Scientist: The target is a post-transcriptional regulator from Bacillota, possibly a single domain of it, and the binder is a nanobody.

Target sequence: MTDTTETEYNEEELNKIIENLCWSKSEEFKKLGYEALTGKDIWDCVSDKYIKKGVPPLHQVVNDILSLKTTQFMNWMTMRAFKGTF

Starting nanobody: QWQLVESGGGLVQAGGSLRLSCTASGFTLSRFSNGWYRQTAGNEREWVAFIKSDGSTTYADSVKGRFTISRDNAKNTVYLQMNSLKPEDTAVYYCATHLNPLGTELLYWGQGTPVTVSS

Co-folded model of the target and the binder:
């Protein structure tokens, strides 16, 4: 019983935490009318600022996901679509 | 919580050697991929070397044959052995741990250790 599934460590737990939070945030935004949205979309938005500067401590990552507002997300989507790599 | 501390930087003559260390606390290095990066003034950070959790290694072309990355799991430490140093190797060297949540490759950085190679 005790050693069958609980041997997974911080790296997998960290990834699962981020995945679950991003999924939950995407479901929150879907209830507000943004139906073509995934947890990956949330993560891309939040993590965009981490690409150049590196990832902050986990508690800040969690806070960035939980505090993301629809206006921030929509602004990010608009700026991403406007920028020249399209 | 998570901390990466680099050491071993300093001033060395061209042709000399240095060994950089990166010790982690709060997590186990061998469960992640880890790398060394370097940065000169006014430039973006440049990848130098990479070691995967399985121990496999890769190097930037500019350092192949001169630099060796290794890991001591018991000390939770990654090393960069730098031989045949050139003035062009002068930089601040950073250790980084690689994360890949939801397929986005991200880096957790150390504070850096300066290396100066004089002619």
């Amino acid at each position: 019983m005790t050693d069958t599934t609980e041997t997974e460590y911080n790296e997998e737990e960290l990834n699962k935490i981020i995945e679950n939070l991003c999924w939950s945030k995407s479901e929150e935004f879907k209830k507000l009318g943004y139906e073509a949205l995934t947890g990956k979309d949330i993560w891309d938005c939040v993590s965009d600022k981490y690409i150049k500067k590196g990832v902050p401590p986990l508690h800040q990552v969690v806070n960035d996901i939980l505090s993301l507002k629809t206006t921030q997300f929509m602004n990010w989507m608009t700026m991403r679509a406007f920028k020249g790599t399209f | 919580q998570w901390q990466l501390v680099e050491s071993g930087g300093g001033l060395v003559q061209a042709g000399g050697s240095l060994r950089l260390s990166c010790t982690a606390s709060g997590f186990t290095l061998s469960r992640f991929s880890n790398g060394w990066y370097r940065q000169t003034a006014g430039n973006e950070r440049e990848w130098v070397a990479f070691i995967k959790s399985d121990g496999s290694t890769t190097y930037a072309d500019s350092v192949k044959g001169r630099f060796t990355i290794s890991r001591d799991n018991a000390k939770n430490t990654v090393y960069l052995q730098m031989n045949s140093l050139k003035p062009e190797d002068t930089a601040v060297y950073y250790c980084a741990t690689h994360l890949n949540p939801l397929g986005t490759e991200l880096l957790y950085w150390g504070q850096g250790t300066p290396v100066t190679v004089s002619s």

How does this design sit on the target?

Colleague: All structures and binding effects here are computational predictions, with no experimental measurements behind them. Numbering runs sequentially along each chain, without an antibody scheme.

The nanobody's CDR3 loop lies across a mostly helical surface. Its P101, L102, T104 and L106 surround target W43, while its L107 and Y108 meet target V55 in a loop. Binder F32, in CDR1, touches target E11, and binder W2 and L99 rest against target L14. Each candidate is compared with the template, meaning the best design so far.

Scientist: What does T104L do in CDR3?

Colleague: It is predicted to be deleterious. Threonine touches target W43 and hydrogen-bonds to it, a bond leucine's side chain cannot make. The candidate has no reliable placement, though, so the cause is uncertain. T104 stays.

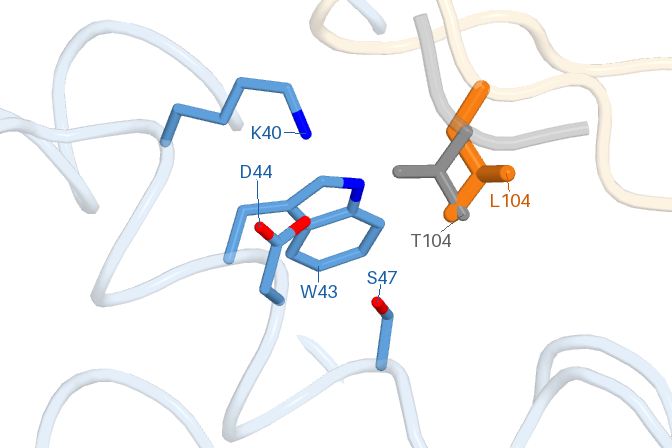
T104L beside target K40, W43, D44 and S47, with the old side chain gray, the new one orange and target residues blue. In every panel, a dashed line is a polar contact in that particular model; the text counts only contacts that most of the models share.

Scientist: And L102Y, in the same loop?

Colleague: That edit is computed to be favorable and enters the template. Leucine contacts target E19, C22, K40 and W43. Tyrosine trades C22 for G39 and hydrogen-bonds with E19 through both its backbone and its hydroxyl. Elsewhere, binder R31, S33 and H98 gain hydrogen bonds to target E11, while binder T104 loses its bond to W43. The ring may fill this site better and help reseat the loops.

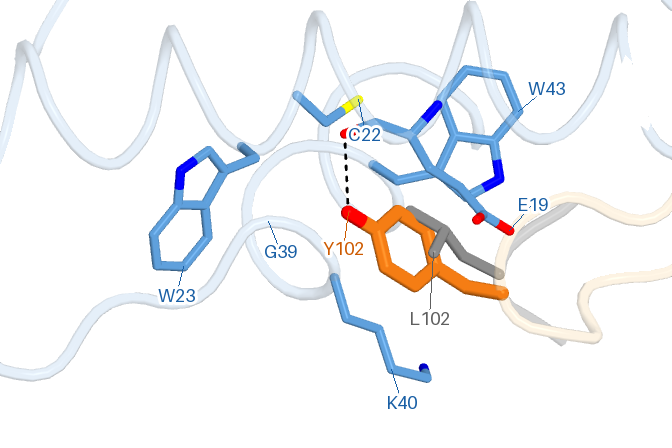
L102Y among target E19, C22, W23, G39, K40 and W43.

Scientist: What about Y102W?

Colleague: It is computed to be unfavorable, so tyrosine stays. Tryptophan keeps the same target neighbors and adds C22, but lacks the hydroxyl's bond to the E19 backbone. Binder R31 gains contact with target Y9, while binder L106 loses target V55. The larger ring may shift the loop.

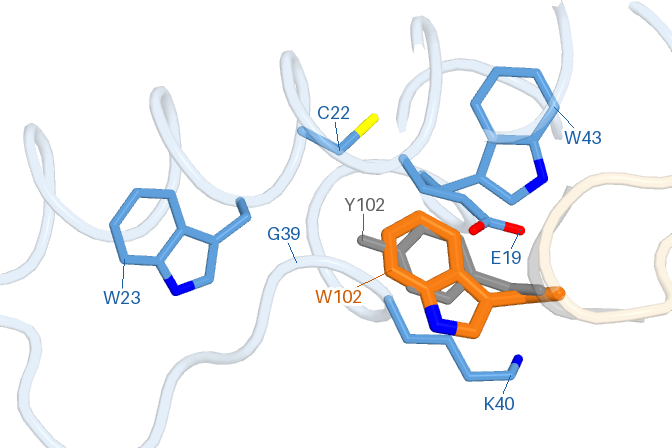
Y102W with target E19, C22, W23, G39, K40 and W43.

Scientist: How does F32H fare in CDR1?

Colleague: It is predicted to be strongly deleterious. In the template, phenylalanine lies against target Y9, N10, E11 and L14. With histidine, no dependable binding arrangement emerges. A smaller, more polar ring probably covers that patch poorly.

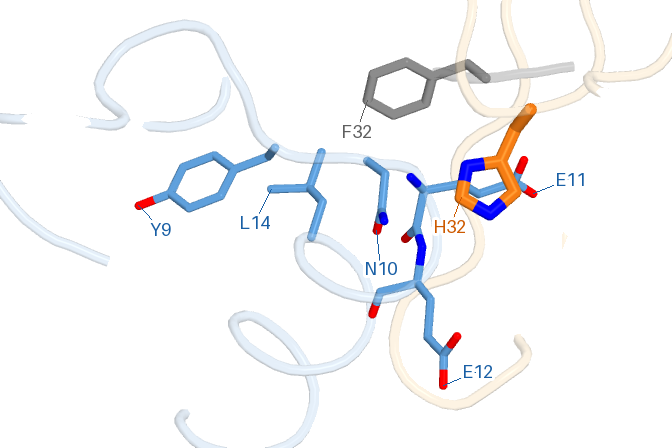
F32H overlaid on the earlier design's pose, near target Y9, N10, E11 and L14.

Scientist: What happens with F32R+Y102E?

Colleague: The pair is computed to be highly unfavorable. It puts charges in place of the rings facing target L14 and W43, and the nanobody's position becomes uncertain. This candidate cannot separate the effects of the two edits.

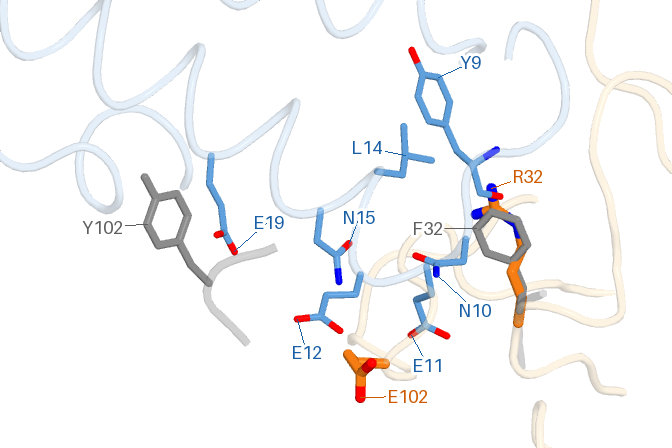
F32R+Y102E overlaid on the earlier design's pose, with target Y9, E11, L14, N15 and E19.

Scientist: And P101N in CDR3?

Colleague: P101N is predicted to be strongly deleterious. Proline nestles against target N15, I18 and W43, and its backbone hydrogen-bonds to W43. The asparagine candidate cannot be placed reliably. Proline plausibly supplies both nonpolar surface and a restrained loop shape.

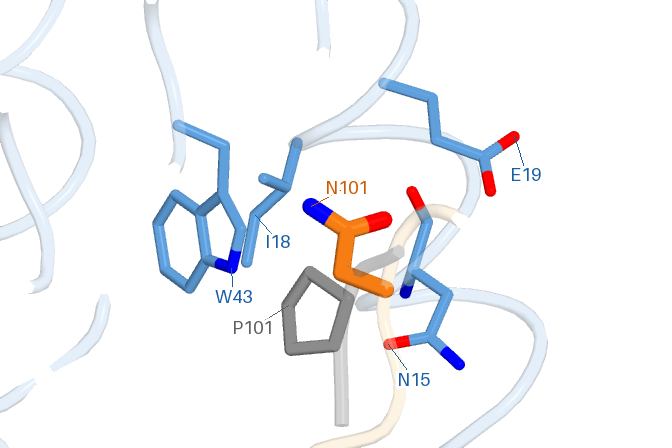
P101N beside target N15, I18, E19 and W43.

Scientist: What does T28K do in CDR1?

Colleague: It is computed to be unfavorable. Threonine hydrogen-bonds to target E8, whereas lysine only grazes target T7. Despite its opposite charge, the long side chain forms no salt bridge with E8 to replace that bond.

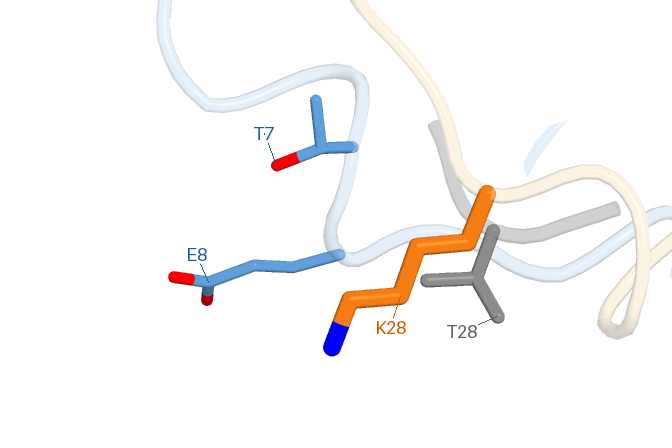
T28K near target T7 and E8.

Scientist: How about F32L+L106Y, spanning CDR1 and CDR3?

Colleague: Together they are predicted to be strongly deleterious, leaving no trustworthy pose. Binder F32 loses its ring, and binder L106, which sits against target W43, Y50, I51 and V55, becomes larger and more polar. Either change could be responsible.

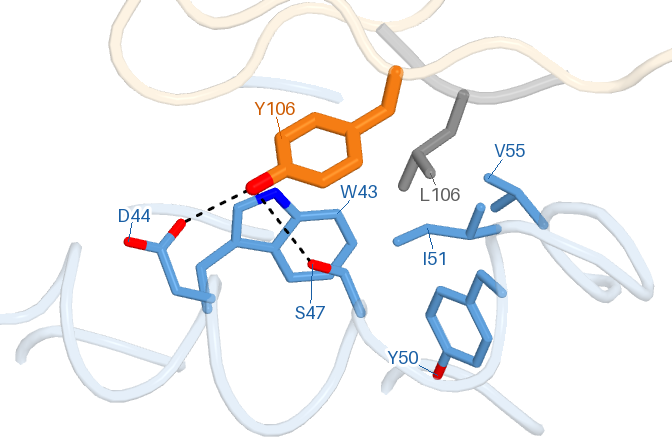
The L106Y edit among target W43, S47, Y50, I51 and V55.

Scientist: What about Y108L, at the end of CDR3?

Colleague: It is computed to be highly unfavorable. Tyrosine lies along the target loop at V55 and P56, and with leucine the binding mode is unresolved. A broad, flat ring may cover this loop better than a branched chain.

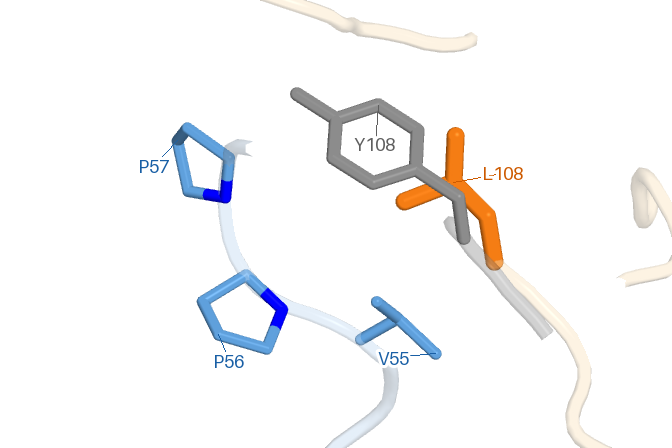
Y108L beside target V55, P56 and P57.

Scientist: And N100Y, also in CDR3?

Colleague: That candidate is predicted to be strongly deleterious. Asparagine hydrogen-bonds to target N15 through both backbone and side chain. Tyrosine yields no reliable arrangement, perhaps because it is too bulky for that close polar pairing.

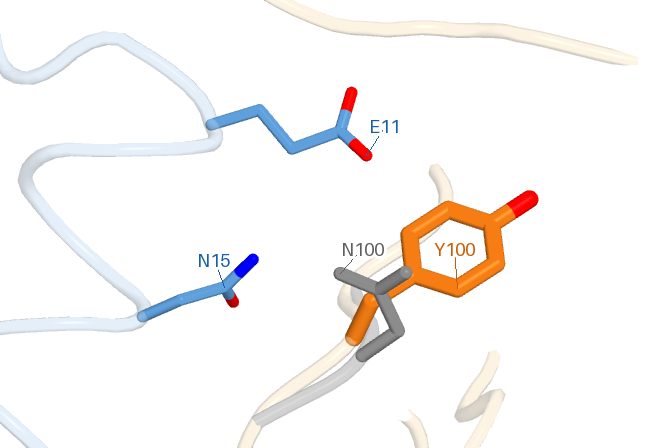
N100Y near target E11 and N15.

Scientist: What does Y102E do by itself?

Colleague: Alone, it is computed to be highly unfavorable, again without a dependable pose. Glutamate removes the ring lying against target G39, K40 and W43, and would bring negative charge near target E19. This edit could account for the F32R+Y102E result, so the effect of F32R remains unknown.

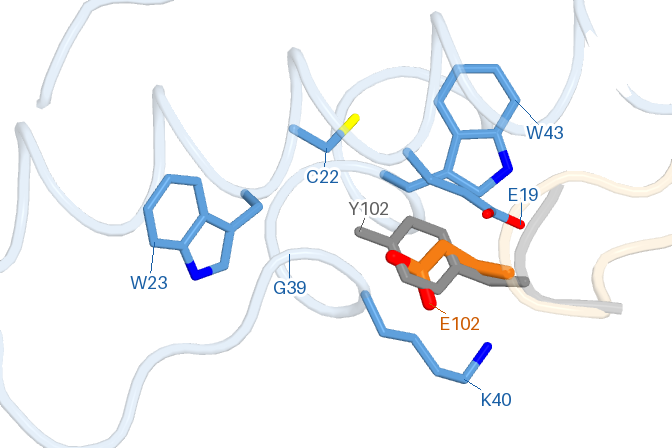
Y102E with target E19, C22, W23, G39, K40 and W43.

Scientist: How does L106I fare?

Colleague: It is predicted to be deleterious. Isoleucine keeps target W43 and V55 but loses leucine's contacts with Y50 and I51. Binder P101 loses its hydrogen bond to target W43, and binder H98 loses one to target E11 as binder S33 gains one. Branching nearer the backbone seems to shorten the side chain's reach.

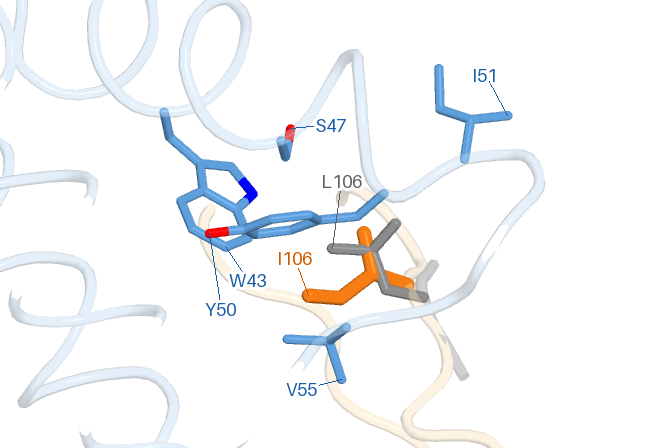
L106I among target W43, S47, Y50, I51 and V55.

Scientist: What about L99I+Y102F, both in CDR3?

Colleague: The combination is predicted to be beneficial and becomes the template. Binder I99 keeps target V55 but gives up target L14. Binder F102 loses the hydroxyl's bond to target E19, retains the backbone bond and adds contacts with target C22 and W23. A plain ring may suit those nonpolar neighbors, but neither edit can be credited alone.

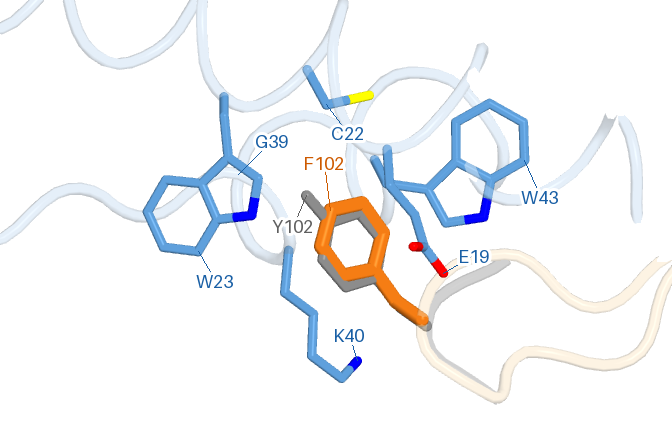
The Y102F edit among target E19, C22, W23, G39, K40 and W43.

Scientist: And R31H+L106F, in CDR1 and CDR3?

Colleague: This pair is computed to be unfavorable. Histidine preserves arginine's contact with target N10 and its backbone bond with E11. Phenylalanine keeps target W43 and Y50 and adds S47, but loses I51 and V55. Binder I99 reaches target L14, while binder P101 loses its bond to target W43. The contacts change more at 106, though the edits are not separated.

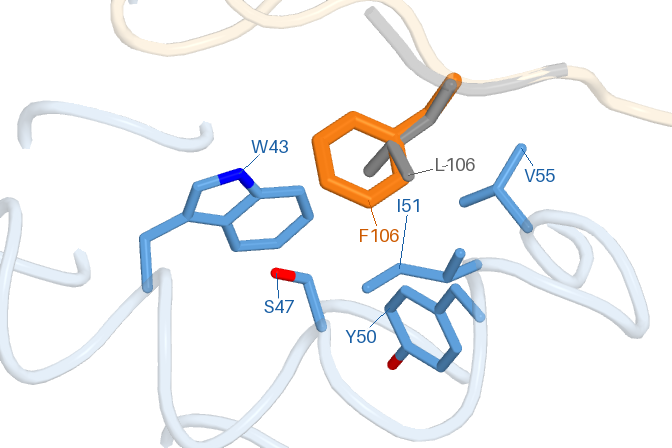
The L106F edit beside target W43, S47, Y50, I51 and V55.

Scientist: What does F102S do?

Colleague: It is predicted to be strongly deleterious. Phenylalanine spans target E19, C22, W23, G39, K40 and W43, bridging two helices. Serine is probably too small and polar to do that, and the candidate has no clear placement.

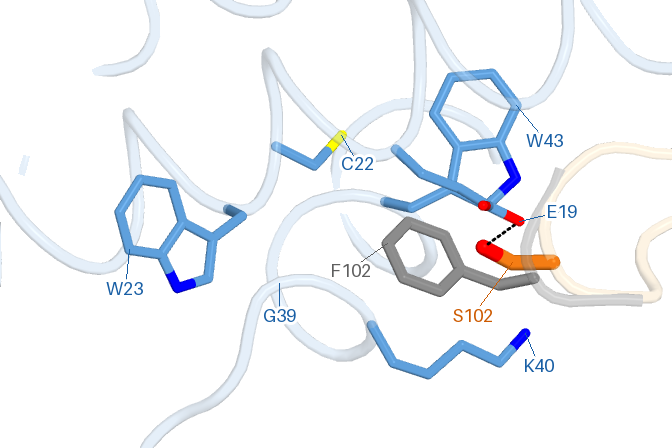
F102S with target E19, C22, W23, G39, K40 and W43.

Scientist: And F102D?

Colleague: F102D is computed to be highly unfavorable, with the pose again uncertain. As with glutamate, the likely cost is losing the ring while introducing an acid near target E19.

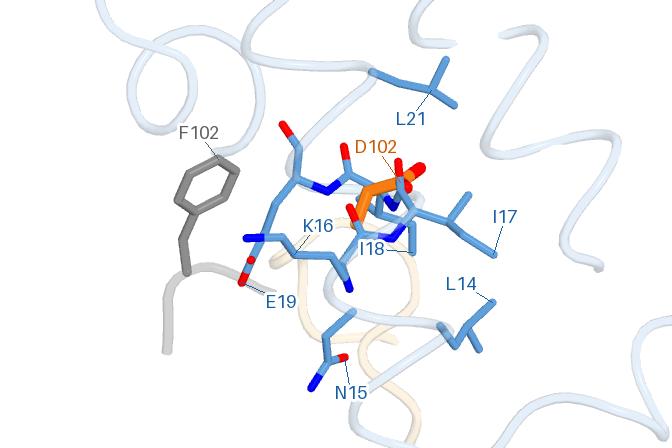
F102D overlaid on the earlier design's pose, with target L14, N15, I18, E19 and L21.

Scientist: What about F102W?

Colleague: It is predicted to be strongly deleterious. Tryptophan keeps phenylalanine's contacts except target W23, and binder R31 gains target Y9. That modest change does not fully explain so large an effect, but tryptophan also trails tyrosine, which suggests a limit on ring size.

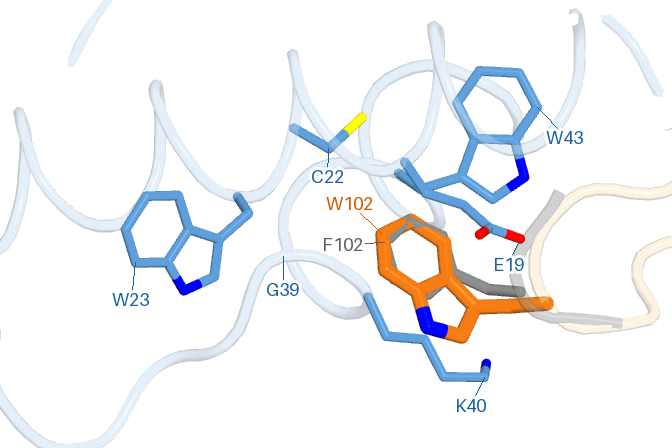
F102W among target E19, C22, W23, G39, K40 and W43.

Scientist: How does L107F fare in CDR3?

Colleague: It is computed to be favorable and joins the template. Both residues make the same backbone-to-backbone hydrogen bond with target V55, so the local contacts do not explain the gain. Elsewhere, binder R31 forms a salt bridge with target E8 and binder Y108 loses target P57. The benefit may be indirect.

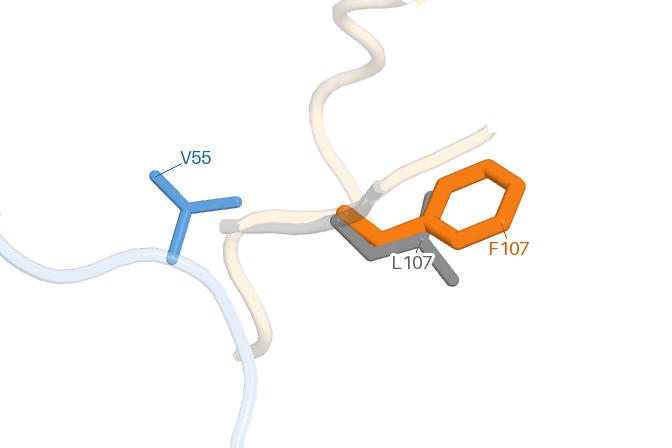
L107F beside target V55.

Scientist: And P101A?

Colleague: It is predicted to be strongly deleterious. Alanine keeps target I18 and W43, including the backbone bond, but loses N15. Binder H98 and N100 lose hydrogen bonds to target E11 and N15, respectively. Binder Y108 leaves target V55 and gains P57, and binder I99 gains target L14. These scattered changes, together with the asparagine result, suggest that proline holds CDR3 in shape.

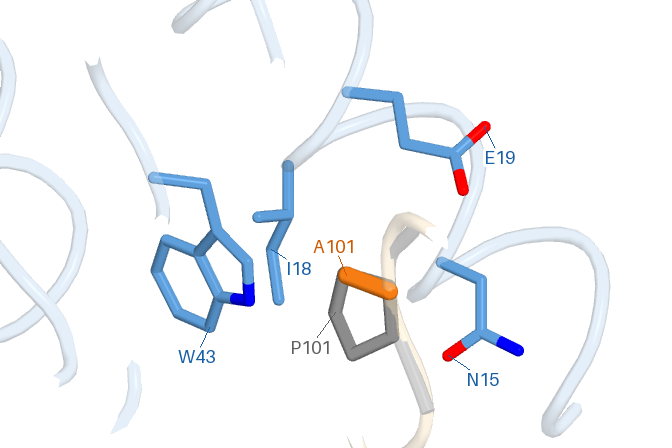
P101A near target N15, I18, E19 and W43.

Scientist: Which design comes out best overall?

Colleague: The one carrying L99I+L102F+L107F relative to the start. Together these edits are predicted to be strongly beneficial, and the interface is modelled with confidence.

Final nanobody: QWQLVESGGGLVQAGGSLRLSCTASGFTLSRFSNGWYRQTAGNEREWVAFIKSDGSTTYADSVKGRFTISRDNAKNTVYLQMNSLKPEDTAVYYCATHINPFGTELFYWGQGTPVTVSS

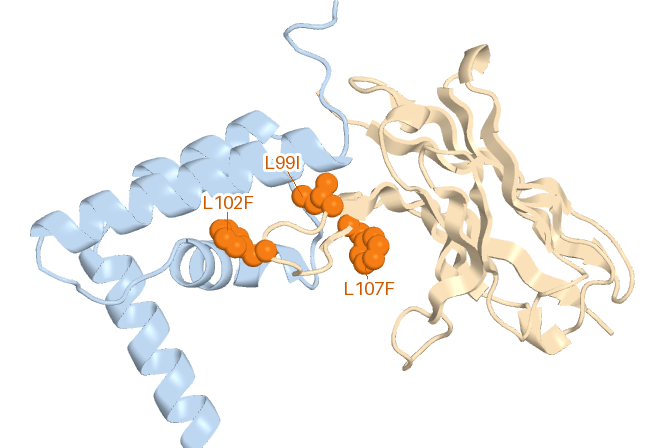
The whole final complex, with the target pale blue, the binder pale orange and side chains that differ from the start as orange spheres.

Scientist: So what does this target want from a binder?

Colleague: The predictions favor a closely fitted, nonpolar CDR3 around target W43. On the binder, that means proline at 101, a single aromatic ring at 102 and leucine at 106 to reach target Y50 and I51. Phenylalanine at 102 does best, in company with I99. Along the target's V55 loop, they favor binder F107, with its backbone bond, and the ring of binder Y108.

Near the target's N-terminus, they favor binder F32 against target Y9 and L14, flanked by polar contacts. Binder T28 and R31 engage target E8, binder R31, S33 and H98 engage target E11, and binder N100 pairs with target N15.

The largest predicted penalties from single edits come with serine, acids or tryptophan at 102, with replacing P101, and with F32H, N100Y or Y108L. T28K, T104L and L106I are also disfavored. Added bulk or hydrophobicity alone does not appear to be enough, since the shape of the side chain has to suit each site.